Researcher: The target is 2-iminobutanoate/2-iminopropanoate deaminase from Protostomia: MSSTKHTRRIISTTAGGRSKAPYSQAVQIDQTLYLSGAIGLDPSTGKFAGDTVQEQTRQALKNLGEVLKAAGASYHNVVKVNVFLQDMNDFSAMNEIYAEVFSERYPARSTVQVAGLPWNAKVEIEGIAVMGDIEEQ

The starting binder is a nanobody: QVQLVESGGGLVQAGGSLRLSCAASGSISDDNPMGWYRQAPGKQRELVAAIYIDGSTEYADSVKGRFTISRDNAKNTVYLQMNSLKPGDTAVYYCNLREFDAYSAEDYWGQGTQVTVSS

The two are predicted to dock like this:
């Protein structure tokens, strides 16, 4: 009855930069989309969008949104989020911006402080999405 | 693989000038931030100068007005013109190239070139 064959789709968009590092911006297996963690780098300049966690959260979520769009999804498809903070004291400031993007039917979420982030970023955000229309019960 | 080869370091008297060069080769995109960092004995590696994709530049306060970063994209080469050198500029200077997208970045480093400024 069940198939052991799965479809794999690699998501790539130039809106997210052009790294040749050994990872994909996102990988879709069947209807599940696994998103790499985004940091608050502006892909048009290669600089952080600003020095504050708010500016970096906004840019990180924008970068994640561009990959979602390239996959044919939106923020509404995101069902799980992990937020990595350089400093847990930034939780409320990060959450303020996060709530602008995830304003209802919230994804499951973990938020943790880490020992370090790439390029001394203040925040990194990753997620898991389910493709297609999601019916509420 | 990305390789970075620095040149132009050496011994110079205070008040003198040096020009560092760094040529990048290998499998890289043309649009990467590049820069120079330095590490003096007993200190952490610190940013000296960077040049970004949009051509904007960044300098450490201690070198602003004396050092100039520039690049030749056709050759994937970045330069650091260092004028009015001071003994405090003595360090190993490292070339950096960032291959990035919005999700992560990889730093590539050269082997370093010694700059020694005598008083």
């Amino acid at each position: 009855m069940s198939s052991t064959k799965h479809t794999r789709r690699i998501i790539s968009t130039t809106a997210g930069g052009r790294s040749k590092a050994p990872y994909s911006q996102a990988v879709q297996i069947d209807q599940t989309l696994y998103l790499s963690g985004a940091i608050g780098l502006d892909p048009s300049t290669g600089k952080f969008a600003g020095d504050t966690v708010q500016e970096q959260t906004r840019q990180a979520l924008k970068n994640l949104g561009e990959v979602l769009k390239a996959a044919g999804a939106s923020y509404h498809n995101v069902v799980k989020v992990n937020v990595f903070l350089q400093d847990m004291n930034d939780f409320s400031a990060m959450n303020e911006i996060y709530a602008e993007v995830f304003s209802e039917r919230y994804p499951a979420r973990s938020t943790v402080q880490v020992a370090g982030l790439p390029w001394n970023a203040k925040v990194e955000i990753e997620g898991i999405a389910v493709m297609g229309d999601i019916e509420e019960q | 693989q990305v390789q970075l080869v620095e040149s132009g370091g050496g011994l110079v008297q205070a008040g003198g000038s040096l020009r560092l060069s760094c040529a990048a080769s290998g499998s890289i995109s043309d649009d990467n931030p590049m820069g120079w960092y330095r590490q003096a004995p007993g200190k952490q590696r610190e940013l000296v100068a960077a040049i970004y994709i949009d051509g904007s530049t960044e300098y450490a306060d201690s070198v602003k007005g004396r050092f100039t970063i520039s690049r030749d994209n056709a050759k994937n080469t970045v330069y650091l013109q260092m004028n009015s050198l001071k003994p405090g500029d003595t360090a190993v200077y490292y070339c950096n190239l960032r291959e990035f997208d919005a999700y992560s970045a990889e730093d590539y480093w050269g082997q370093g070139t010694q700059v020694t400024v005598s008083s």

How does it sit?

Modeller: It has no reliable placement on the target. Every structure here, and every gain, loss or lack of change, is computed rather than measured. Numbering runs sequentially along each chain, not by an antibody scheme.

Researcher: What about changing the binder's D to H at position 54, in CDR2, and R to A at position 98, in CDR3?

Modeller: Neither original residue has dependable contacts. Predicted affinity falls, and the placement stays too uncertain to explain why.

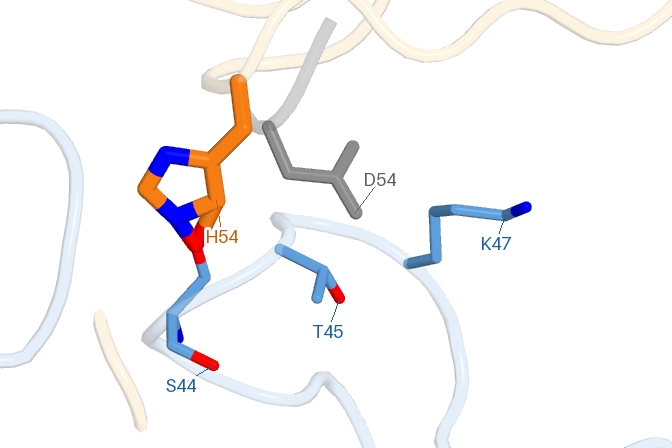
D to H at position 54 near target S44, T45 and K47, with the old side chain gray, the new one orange and target residues blue. Here and below, any dashes link polar atoms that lie close in one sampled model; the discussion ignores those that don't recur across predictions.

Researcher: And D to I at position 54, with D to E at position 107 in CDR3?

Modeller: Neither aspartate has a known partner. The modelled interface deteriorates, again without a settled pose.

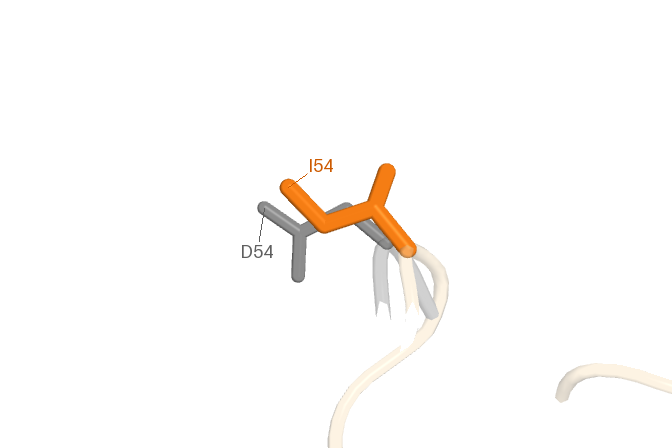
D to I at position 54, with the old binder laid onto the new pose and no target residue close enough to draw.

Researcher: P to G at position 33, in CDR1, with R to F at position 98?

Modeller: The proline's contacts are equally uncertain. This candidate's predicted affinity falls below the start's, with no trustworthy contacts to interpret.

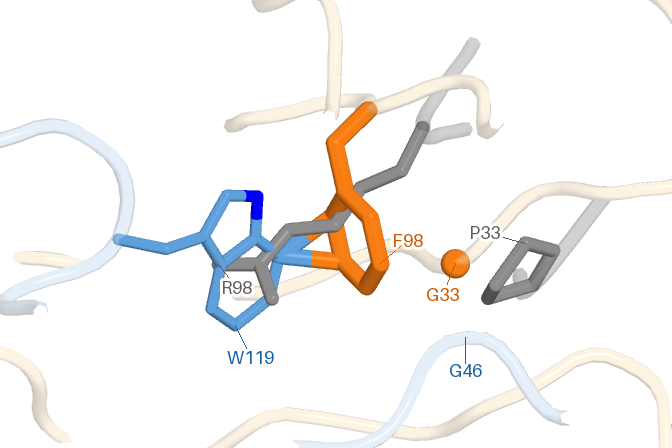
R to F at position 98 and P to G at position 33, near target G46 and W119.

Researcher: What about P to Q at position 33 and R to W at position 98?

Modeller: From the same unplaced start, predicted affinity falls. Neither aromatic at 98 settles the pose in these pairings.

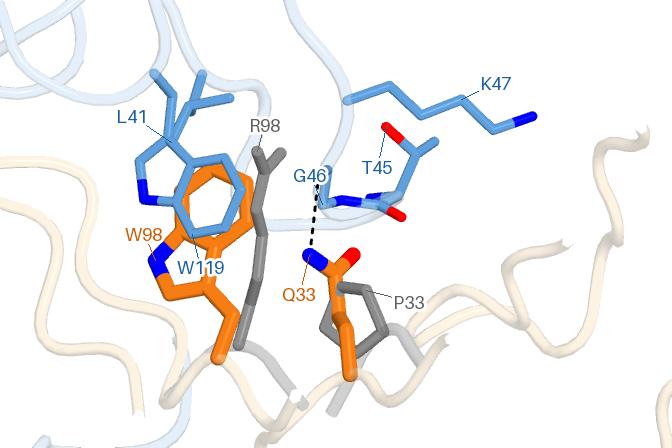
R to W at position 98 and P to Q at position 33, near target L41, G46 and W119.

Researcher: Within CDR3, E to H at position 99 and D to T at position 101?

Modeller: Neither acid has an assignable partner, and the modelled interface deteriorates without them. The lost negative charge might matter, but the pose remains unresolved.

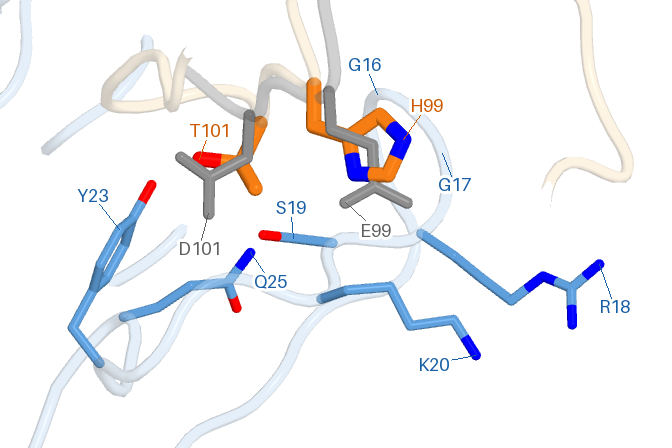
D to T at position 101 and E to H at position 99, near target R18, S19 and Y23.

Researcher: E to D at position 99 and Y to A at position 103?

Modeller: Both CDR3 residues begin without defined contacts. Predicted affinity rises, making this the best design so far, and both replacements carry forward. A clear pose appears. Binder D99 hydrogen-bonds to target S19 and the backbone of K20 and A21. Binder A103 rests against target Q25 and forms a backbone hydrogen bond with A38. Smaller side chains may let CDR3 approach the target's loops, though neither replacement can be credited alone.

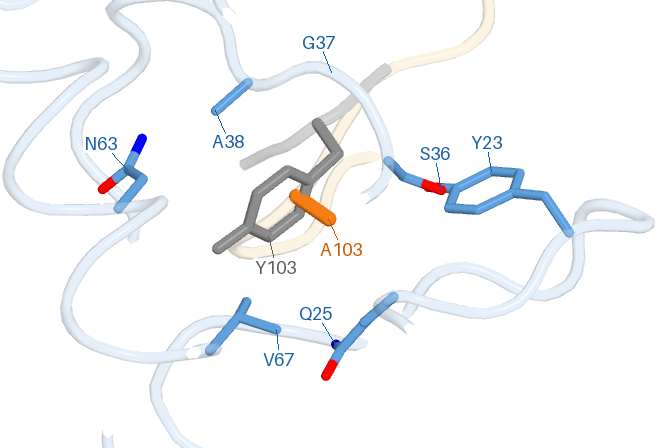
Y to A at position 103, near target Q25, A38 and N63.

Researcher: Y to L at position 52, in CDR2, and A to T at position 102, in CDR3?

Modeller: Binder Y52 lies against target K47, while A102 grazes target residues including G17, Q25 and N63. Predicted affinity falls sharply, and the pose becomes uncertain. Branched threonine may crowd a tight space, or the tyrosine may be missed.

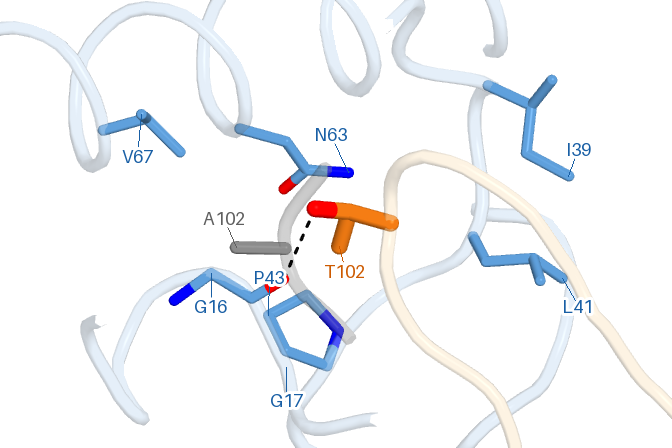
A to T at position 102, near target G17, I39 and N63.

Researcher: D to G at position 54 and S to Y at position 104, in CDR3?

Modeller: Binder D54 touches target T45, and S104 contacts target Y23, also hydrogen-bonding to it through the binder backbone. The modelled interface deteriorates and loses its defined placement. Glycine could loosen CDR2, or tyrosine could be too bulky.

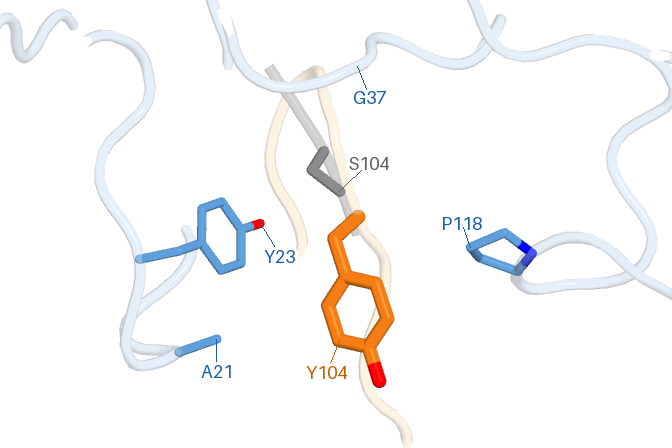
S to Y at position 104, near target Y23, G37 and P118.

Researcher: D to N at position 31, in CDR1, and D to K at position 54?

Modeller: Binder D31 makes a salt bridge with target R18, and D54 meets target T45. Predicted affinity falls, leaving no dependable pose. Asparagine cannot keep that bridge, and added positive charge may suit a site bearing R18 and K47 poorly.

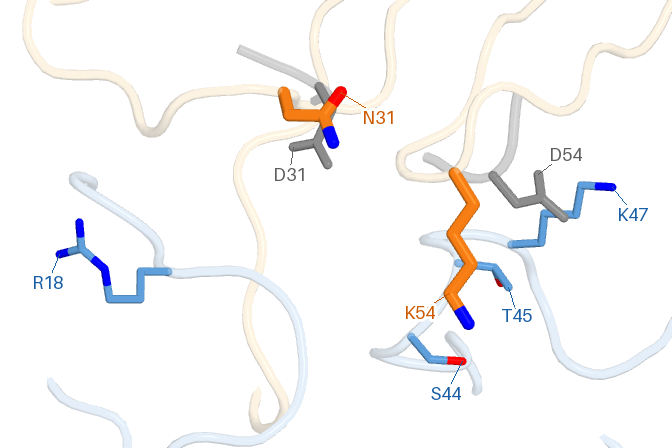
D to K at position 54 and D to N at position 31, near target R18, T45 and K47.

Researcher: Y to F at position 52 and F to G at position 100, in CDR3?

Modeller: Binder Y52 contacts target K47. Binder F100 nestles against target L41, P43 and W119, with a backbone hydrogen bond to R18. The modelled interface deteriorates, and the placement is unclear. Losing the ring from that hydrophobic patch is a plausible cause, although the tyrosine hydroxyl goes too.

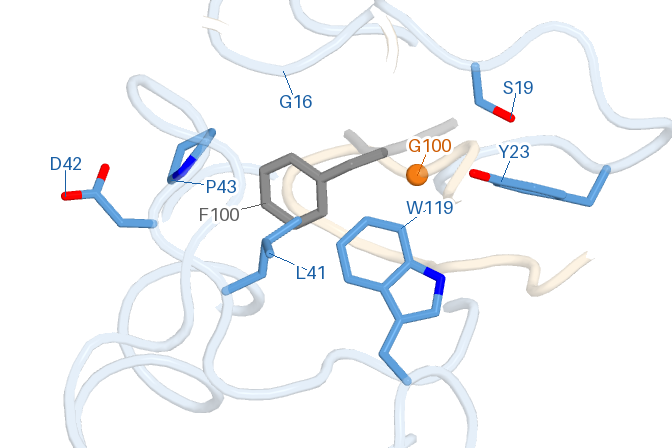
F to G at position 100, near target L41, P43 and W119.

Researcher: R to L at position 98 and D to E at position 101?

Modeller: Binder R98 leans on target W119. Binder D101 touches target G17 and S19 and hydrogen-bonds to Y23 and Q25. Predicted affinity rises sharply, and both replacements join the best design so far.

Binder L98 keeps the W119 contact, while E101 hydrogen-bonds to target T14 and the backbone of R18 and S19. Binder P33, Y52 and N96 also reach W119, though CDR2 loses contacts with target T45, and D99 its bond to target K20. Glutamate's extra reach and leucine's nonpolar fit against tryptophan may both contribute.

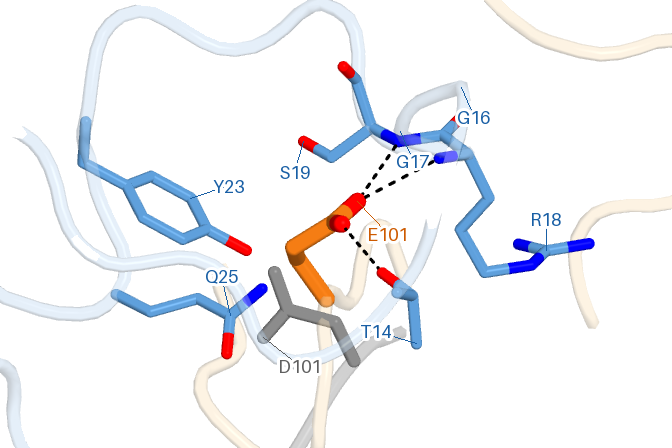
D to E at position 101, near target T14, R18, S19 and Y23.

Researcher: N to A at position 96, at the base of CDR3, and S to I at position 104?

Modeller: Binder N96 touches target W119, while S104 hydrogen-bonds to target Y23 and the G37 backbone. The modelled interface improves, so both replacements are kept. Binder A96 still meets W119. Binder I104 gives up the G37 bond, keeps its backbone bond to Y23, and spreads across target Y23, Q25 and S36. Framework Y37 now lies against W119 in place of binder P33 and Y52. Broader packing may outweigh the lost hydrogen bond.

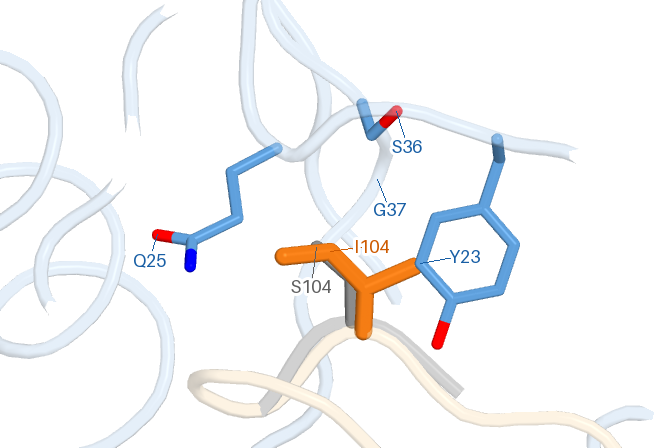
S to I at position 104, near target Y23, Q25, S36 and G37.

Researcher: F to L at position 100 and A to L at position 105, both in CDR3?

Modeller: Binder F100 now covers target R18, L41, P43, T45 and G46, and A105 touches target I39. The modelled interface deteriorates badly. Binder L100 reaches only G46, and L105 finds no stable partner. Binder A96 also leaves target W119, and E101 leaves target G17. The altered shapes probably unseat the loop.

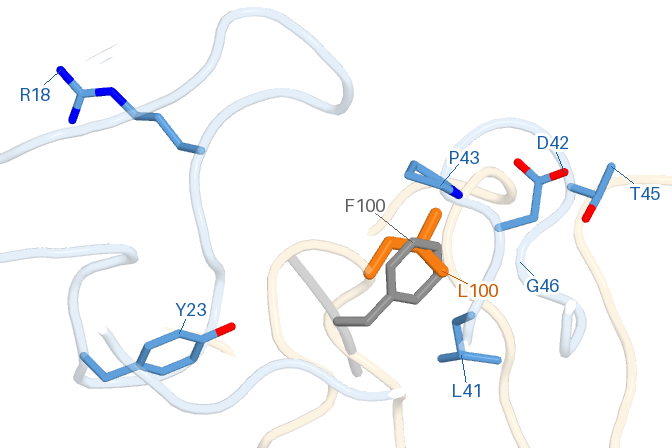
F to L at position 100, near target L41, P43 and G46.

Researcher: Y to F at position 52 and A to I at position 105?

Modeller: Binder Y52 contacts target G46 and K47 and hydrogen-bonds to W119, while A105 sits against target I39. There is a large fall in predicted affinity, with no reliable pose. The missing hydroxyl, extra bulk at 105, or both could be responsible.

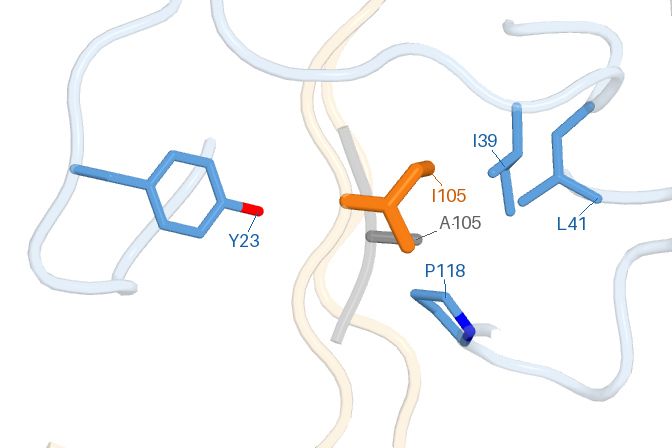
A to I at position 105, near target Y23, I39, L41 and P118.

Researcher: D to Y at position 31 and F to L at position 100?

Modeller: Binder D31 now only brushes target R18, while F100 spans the patch around target L41 and P43. Predicted affinity falls. Binder L100 keeps its backbone bond to R18 but packs against L41 alone, and binder A103 loses its L41 contact. New backbone bonds, from binder D30 and Y31 to R18 and from binder I53 to target T45, apparently cannot offset the reduced packing.

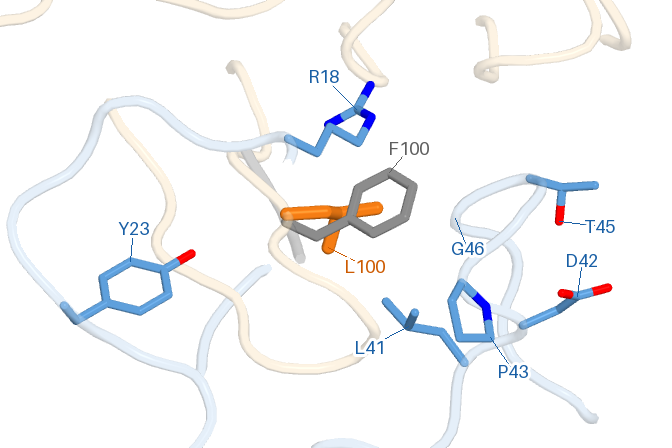
F to L at position 100, near target R18, L41 and P43.

Researcher: Which design is best overall?

Modeller: The one carrying A96, L98, D99, E101, A103 and I104, with a confidently modelled interface and predicted affinity far above the start: QVQLVESGGGLVQAGGSLRLSCAASGSISDDNPMGWYRQAPGKQRELVAAIYIDGSTEYADSVKGRFTISRDNAKNTVYLQMNSLKPGDTAVYYCALLDFEAAIAEDYWGQGTQVTVSS

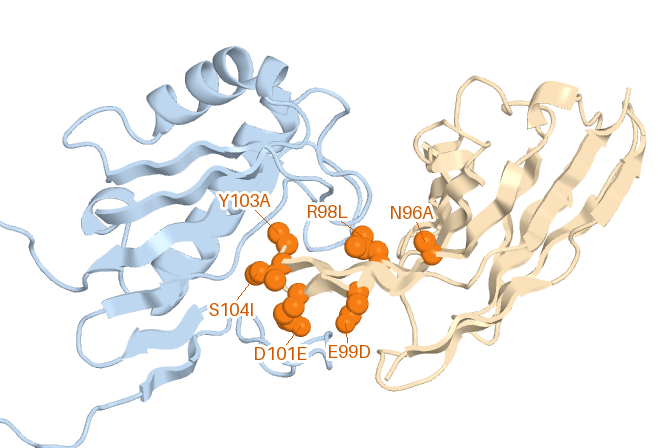
The whole final complex, with the target pale blue, the binder pale orange and side chains that differ from the start as orange spheres.

Researcher: What does this target want from a binder?

Modeller: The predictions favor a CDR3 fitted closely against the target's loops. Acids supply hydrogen bonds: a short one at 99 for target S19, and a longer one at 101 for target T14, Q25 and nearby backbone. Phenylalanine at 100 covers target L41 and P43, isoleucine at 104 lies against target Y23, and alanines suit 102, 103 and 105. Binder Y37, A96 and L98 surround target W119, with binder Y52 adding a hydrogen bond.

They disfavor shrinking 100, enlarging 102 or 105, and replacing the tyrosine at 52 or the aspartate at 54. Because the replacements come in pairs, each single-position preference remains an inference.